Engineer: The target is a bacterial aspartate racemase, with this sequence: MAEAAAPKRRPLVGIIGGMGPEATVDLMRRIILATPARDDADHIHVLADNNPAVPSRIKALIEKTGPSPLPELVRMAKGLASSGATMLAMPCNTAHYYAGDIAAAVTIPLLDMIVLTADRVAKMVPPKATIGMLASTAAIDIGLYERALRGHGLEINTPDRQGDVMAIIRAVKAGDTGTAQREDLSDIADELMQAGADIVLVACTELSILTDSITKTVPVVDALTVLAEEIVARTRA

The starting nanobody, numbered sequentially along its chain, is: QLQLVESGGGLVQAGGSMRLSCAASRNVVLIRLGWHRQAPGKQRELVAKITSGKAFYADSVKGRFTISRDNTKNTVYLQMNSLKVEDTAVYYCAAFVAEEQQWYWGQGTQVTVSS

A model of the two together, with the target as the first chain:
Amino acid sequence: MAEAAAPKRRPLVGIIGGMGPEATVDLMRRIILATPARDDADHIHVLADNNPAVPSRIKALIEKTGPSPLPELVRMAKGLASSGATMLAMPCNTAHYYAGDIAAAVTIPLLDMIVLTADRVAKMVPPKATIGMLASTAAIDIGLYERALRGHGLEINTPDRQGDVMAIIRAVKAGDTGTAQREDLSDIADELMQAGADIVLVACTELSILTDSITKTVPVVDALTVLAEEIVARTRA
Amino acid sequence: QLQLVESGGGLVQAGGSMRLSCAASRNVVLIRLGWHRQAPGKQRELVAKITSGKAFYADSVKGRFTISRDNTKNTVYLQMNSLKVEDTAVYYCAAFVAEEQQWYWGQGTQVTVSS
Repeated sequence: MAEAAAPKRRPLVGIIGGMGPEATVDLMRRIILATPARDDADHIHVLADNNPAVPSRIKALIEKTGPSPLPELVRMAKGLASSGATMLAMPCNTAHYYAGDIAAAVTIPLLDMIVLTADRVAKMVPPKATIGMLASTAAIDIGLYERALRGHGLEINTPDRQGDVMAIIRAVKAGDTGTAQREDLSDIADELMQAGADIVLVACTELSILTDSITKTVPVVDALTVLAEEIVARTRA
Repeated sequence: QLQLVESGGGLVQAGGSMRLSCAASRNVVLIRLGWHRQAPGKQRELVAKITSGKAFYADSVKGRFTISRDNTKNTVYLQMNSLKVEDTAVYYCAAFVAEEQQWYWGQGTQVTVSS
């Protein structure tokens, strides 16, 4: 009986979250939507550490005025691993500055959203394509996507209205995901296309919440969608 | 299978004109259309691209080539004027297909400019 009925151990996805907390919930929703399922048991087992107390990545990396988030991120990764996670995912682009250190602290893989997204974009676009970046100023300044995309021979444009992108991000962090933010994002995506972008990359998890407002009018890849789809592919293979 | 189909290529004398066209084999929404070319022994290079009425051109063809789109026929055109021998290449249509969320390429059409 036990040998015939017991399935092999299932993958368990640990989410290093809270950066921000709404983006963590959004990743879980996207994993569910990407899963071909007819019943609850077909879905992926997820443990989420939705920890909004992780020190600010911006204060640590950009302003250089706050404590490093790394000790807390490592503690979260180790906690998820000890609770049975078989892989880790982190729905925050800027936090990937620490991805190497986090991965080194555990024995289970950390899915690198930056690398996965850059690989997906490179397969989708013409050679030497121009990628229009919708990302936080912090992510742009530390060069996460720039290095990964240029490694594929791709060019990168950022919006002239980068200040307005940051305003949208701040509004989403404060809970405003309404029409005004969606229209502004759509206008900025259009402006990237008018400036020569071949595709828009949404590379900020707060902006990912709004991506459905632009996908019908411009070519878009959303890093959070890539991460969710990669999670599903690796757990159901 | 969805295909982008180019037409209009052939042989033309230097200084002459030629018009290329490209259409999808199915009724789909094409976003971001462009023409690329590849001369023998060279890498494929962008010639022109168009979105929502804004066109972009390689420096080598500015003022001589015009990209345009007929939204009612979902067709993109490349009008090539004042052709030079160095314009000799296979010309490829490329477009992003909204329904499939990916780029498609045509099979290419040869343009040969004789001196």

Analyst: All structures and binding outcomes discussed here are computed predictions, not measurements.

Engineer: What happens when the binder's Ile31 is changed to Met, in CDR1?

Analyst: The starting design has no reliable placement on the target, so the partners of Ile31 are unknown. The change is predicted to weaken binding. The new design is not reliably placed either, leaving no contacts to explain the result.

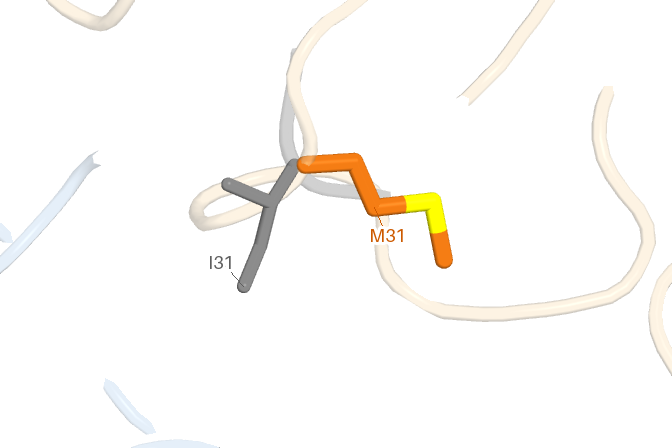
Ile31 to Met, with the old side chain gray and the new one orange; target residues are blue in close-ups, but none is near enough to appear here. Only one of the repeated predictions is pictured each time, with dashes for its possible hydrogen bonds; the text counts only contacts that most of the models share.

Engineer: What about Trp103 to Lys, in CDR3?

Analyst: Trp103 also has no assignable contacts. This design is predicted to bind more weakly than its parent, the starting sequence. A broad aromatic ring gives way to a flexible, charged chain, but the pose stays too uncertain to show why that matters.

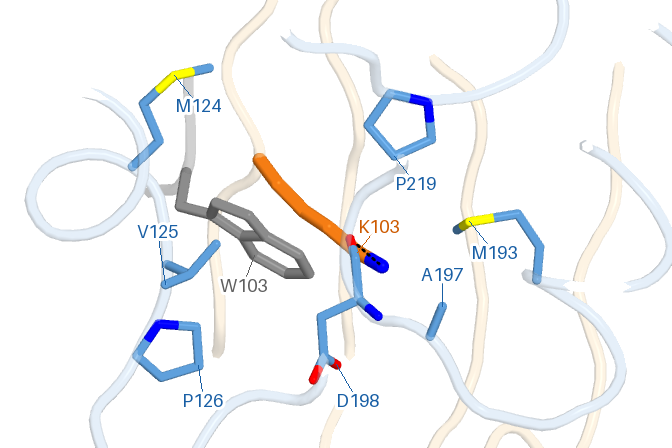
Trp103 to Lys, with target residues including Val125, Pro126 and Asp198.

Engineer: And Arg32 to Glu in CDR1, together with Phe56 to Val in CDR2?

Analyst: What either old residue touches is unresolved. Together the changes are predicted to weaken binding. One reverses a charge and the other removes a ring, and either could be responsible, since no dependable pose emerges.

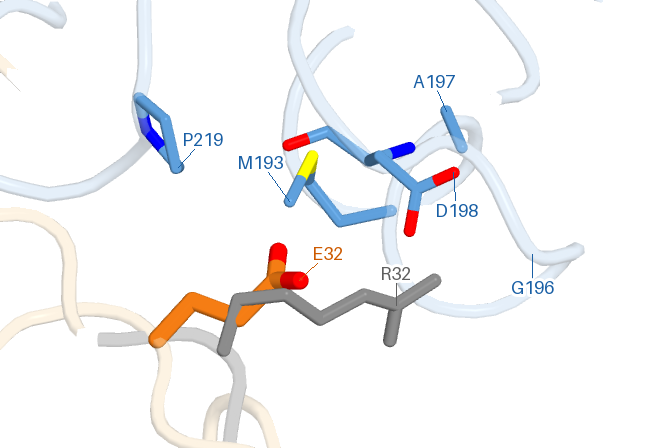
Arg32 to Glu, with target residues including Met193, Ala197 and Asp198.

Engineer: How does CDR2 respond to Lys49 to Arg plus Ser52 to Leu?

Analyst: Again, the parent offers no trustworthy contacts. The pair is predicted to bind more weakly. Both side chains grow and the positive charge is kept, but the placement remains doubtful and the cause unclear. The starting sequence is still the parent.

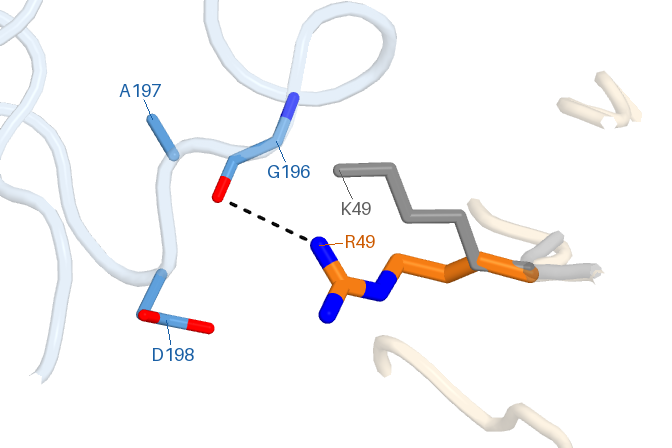
Lys49 to Arg, with the target's Gly196, Ala197 and Asp198.

Engineer: What does Ala98 to Leu do in CDR3?

Analyst: Ala98 has no known partners. The change is predicted to strengthen binding, and this design becomes the parent. The binder now has a credible pose, with Leu98 resting against the target's loop residues Lys216, Thr217 and Val218. Leucine probably covers nonpolar surface there that alanine's lone methyl group cannot reach.

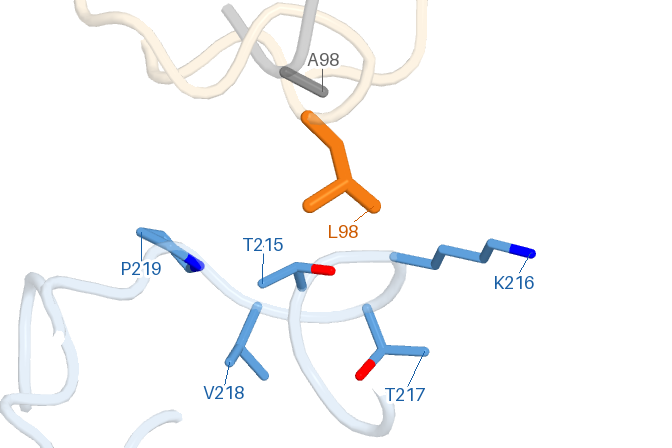
Ala98 to Leu, with the target's Thr215 through Pro219.

Engineer: With Leu98 in place, what about its neighbor, Val97 to Ser?

Analyst: Val97 makes no consistent contact with the target. The design is predicted to bind more weakly, and its pose becomes uncertain. Direct contacts do not explain this; valine may help hold CDR3 in the shape that presents Leu98.

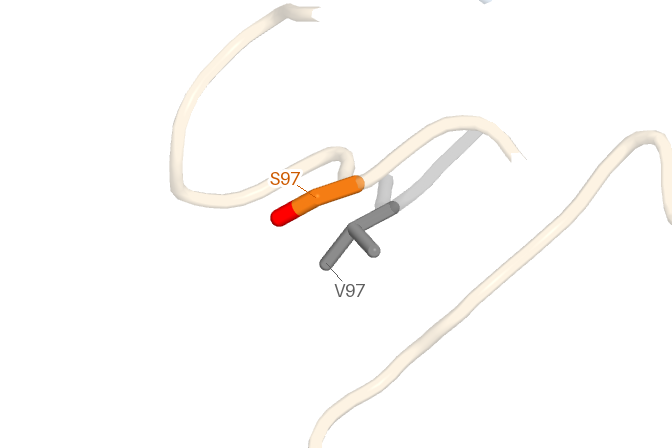
Val97 to Ser, with no target residue near enough to be drawn.

Engineer: What comes of Arg32 to Phe?

Analyst: In the parent, Arg32 forms a salt bridge with the target's Asp198, hydrogen bonds to the backbone of Met193 and Ala197, and lies against Met193 and Asp198. Replacing it is predicted to weaken binding. No reliable pose remains, plausibly because phenylalanine supplies neither the positive charge nor the side-chain hydrogen bonds that suit this patch.

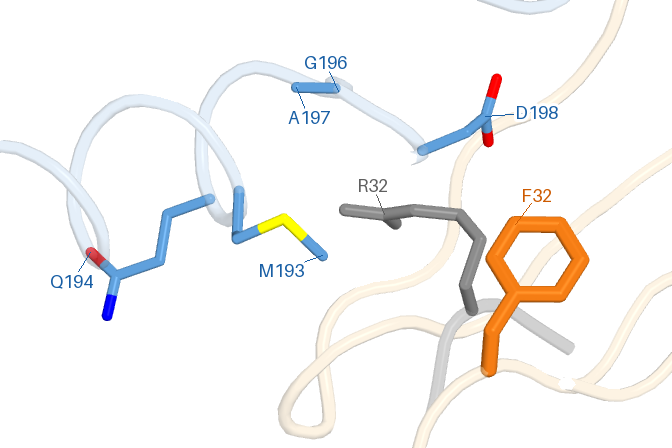
Arg32 to Phe, with target residues including Met193, Ala197 and Asp198.

Engineer: And Thr51 to Asp, in CDR2?

Analyst: Thr51 touches and hydrogen bonds to Gln194 on a target helix. This design is predicted to bind far more weakly, and it cannot be placed with confidence. Aspartate is costly to pull out of water, and its charge may be unwelcome near the target's Asp190 and Asp198.

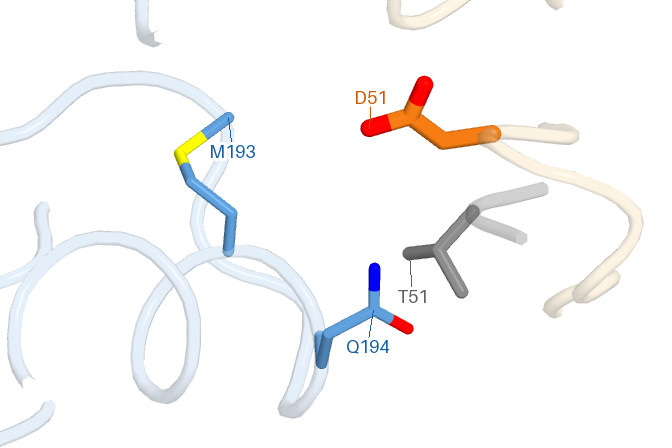
Thr51 to Asp, with the target's Met193 and Gln194.

Engineer: What about Thr51 to Val, combined with Trp103 to Phe?

Analyst: Thr51 has that hydrogen bond to Gln194, while Trp103 sits against the target's Pro126 and Asp198. The combination is predicted to bind far more tightly, so both changes join Leu98 in the parent.

Val51 now meets the target's Met193, and Phe103 meets Val125 and Pro126. The binder's Ser52 gains contact with Gln194, although Arg32 loses its two hydrogen bonds to the target backbone. A better nonpolar fit may outweigh the lost hydrogen bonds, but this design cannot divide the credit between the changes.

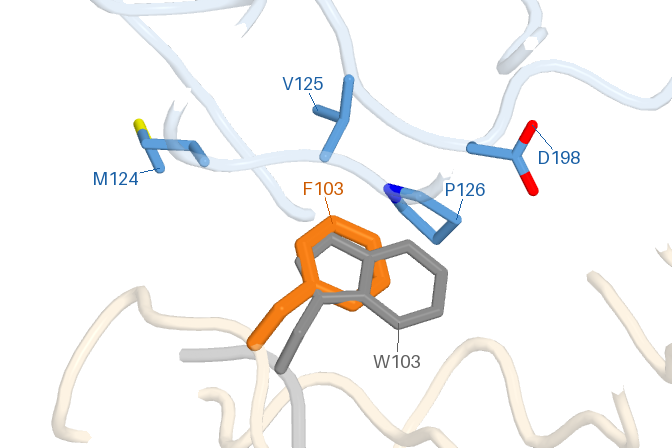
Trp103 to Phe, with the target's Met124, Val125, Pro126 and Asp198.

Engineer: From that parent, how do Val51 to Leu and Ser52 to Val fare?

Analyst: Both old residues touch the target's Met193, and Ser52 also touches Gln194. The changes are predicted to weaken binding greatly. Leu51 still reaches Met193, but Val52 has no lasting contact. In CDR3, Leu98 loses the target's Thr217, and Gln101 loses hydrogen bonds to the backbone of Val218 and Val220. Extra bulk beside the helix may shift the binder, through either change or both.

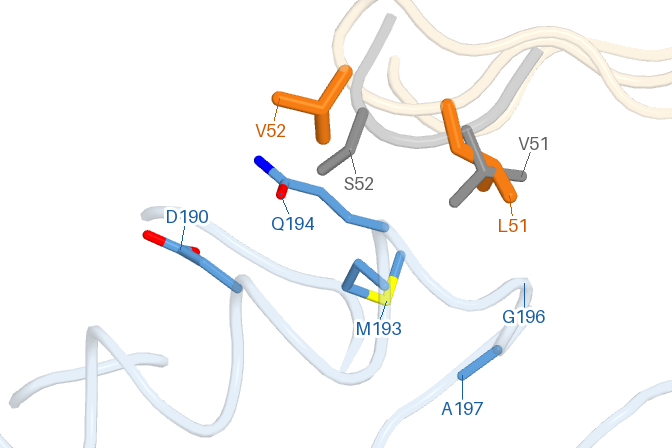
Val51 to Leu and Ser52 to Val, with target residues including Asp190, Met193 and Gln194.

Engineer: What about Val51 to Ala alone?

Analyst: Val51 leans on the target's Met193. Predicted binding is about the same, and the parent keeps valine. Ala51 still touches Met193, the binder's Arg32 gains contact with it, and Ser52 gains a hydrogen bond to the target's Asp190, which may compensate for the smaller side chain. The same Leu98 and Gln101 contacts disappear as in the previous design, so those losses alone probably do not explain that design's decline.

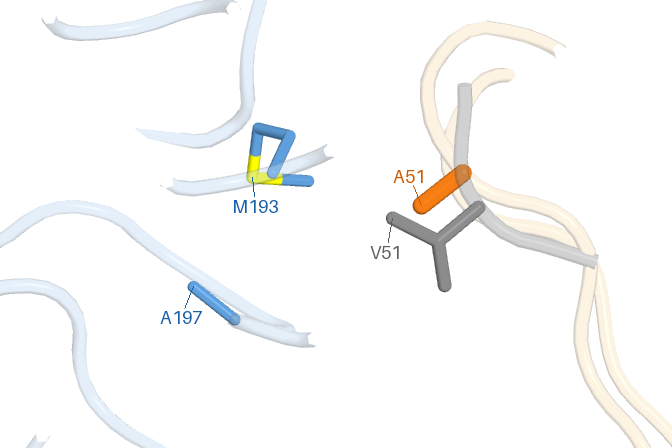
Val51 to Ala, with the target's Met193 and Ala197.

Engineer: And Val51 to Ile with Phe103 to Tyr?

Analyst: The old residues cover the target's Met193 and its Val125 and Pro126, respectively. This design is predicted to bind much more weakly, with no dependable pose. Isoleucine may crowd the helix, or tyrosine's hydroxyl may sit poorly by the nonpolar loop; the two cannot be separated here.

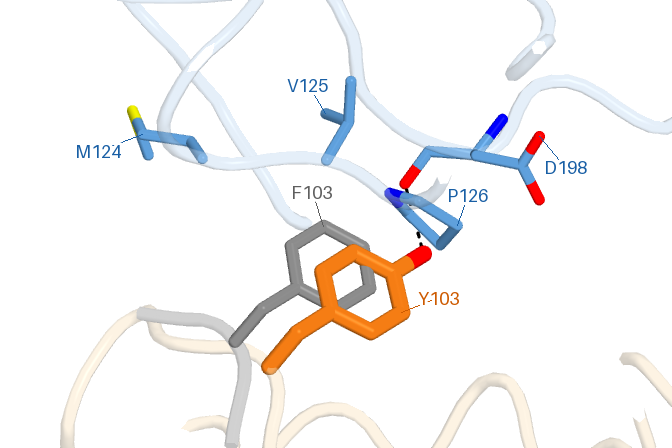
Phe103 to Tyr, with the target's Met124, Val125, Pro126 and Asp198.

Engineer: What happens with Ser52 to Gly and Phe103 to Trp?

Analyst: Ser52 contacts the target's Met193 and Gln194, and Phe103 its Val125 and Pro126. These changes are predicted to weaken binding sharply. Gly52 only grazes the helix, while Trp103 keeps both loop contacts and adds Asp198. Glycine may loosen CDR2, or the larger ring may fit less well despite touching more residues.

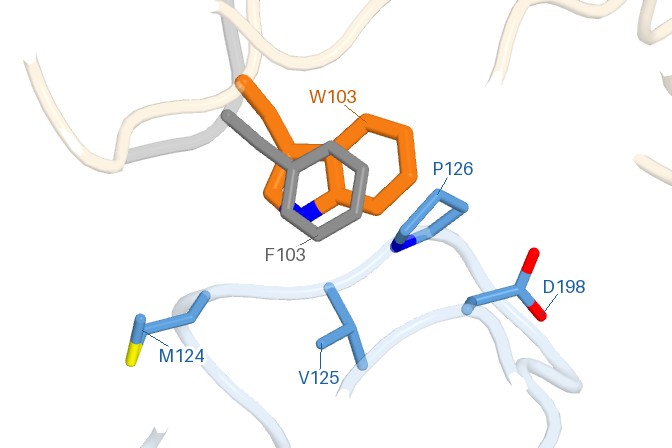
Phe103 to Trp, with the target's Met124, Val125, Pro126 and Asp198.

Engineer: How about Ile31 to Met on this parent, along with Phe56 to Asn?

Analyst: Ile31 nestles against the target's Val218 and Pro219, and Phe56 lies over Ala195 and Gly196. The design is predicted to bind far more weakly, and its placement becomes unreliable. Flexible methionine may fit less snugly than isoleucine, and small, polar asparagine probably cannot replace a flat ring, though neither effect is isolated.

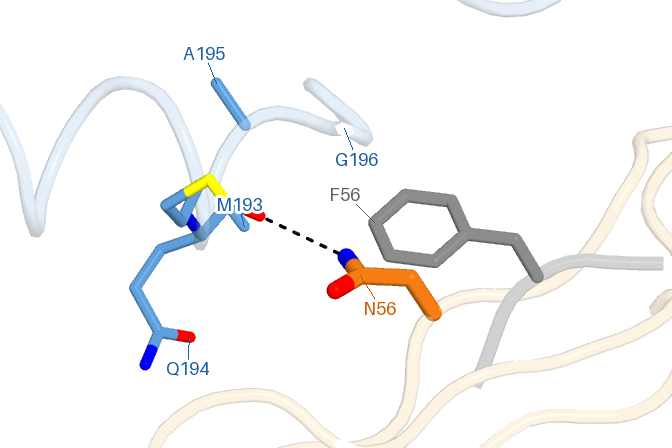
Phe56 to Asn, with the target's Met193 through Gly196.

Engineer: Which design comes out best overall?

Analyst: The one carrying Thr51 to Val, Ala98 to Leu and Trp103 to Phe. It is predicted to bind far more tightly than the start, with moderate confidence in the modelled interface. Its sequence is: QLQLVESGGGLVQAGGSMRLSCAASRNVVLIRLGWHRQAPGKQRELVAKIVSGKAFYADSVKGRFTISRDNTKNTVYLQMNSLKVEDTAVYYCAAFVLEEQQFYWGQGTQVTVSS

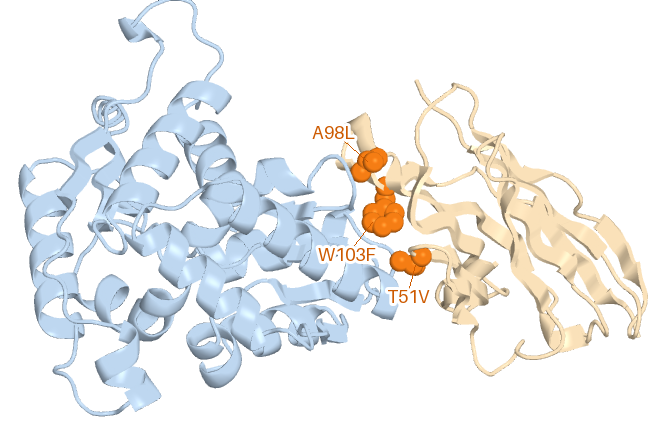
The whole final complex, with the target pale blue, the binder pale orange and the side chains that differ from the start as orange spheres.

Engineer: So what does this target want from a binder?

Analyst: The predictions favor well-sized nonpolar side chains, plus positive charge facing the target's Asp198, where the binder's Arg32 and Lys49 form salt bridges.

On the target loop from Thr215 to Pro219, leucine at binder position 98 is the clearest single gain. The binder's Ile31 and Phe96 add packing there, and Gln101 hydrogen bonds to the target backbone. At the target's Val125 to Pro127, the favored design uses Phe103, flanked by framework residues His36 and Trp105. Around the target's Met193 to Gly196, it uses a small nonpolar residue at 51, valine or alanine, along with Ser52 and Phe56.

The predictions argue against aspartate at 51, phenylalanine at 32, lysine at 103 and serine at 97, even though Val97 has no steady target contact. Glutamate at 32, arginine at 49, extra bulk at 51 or 52, glycine at 52, losing the ring at 56, and tyrosine or tryptophan at 103 also look unfavorable, but only on the evidence of paired changes. Methionine at 31 is disfavored both alone and in a pair.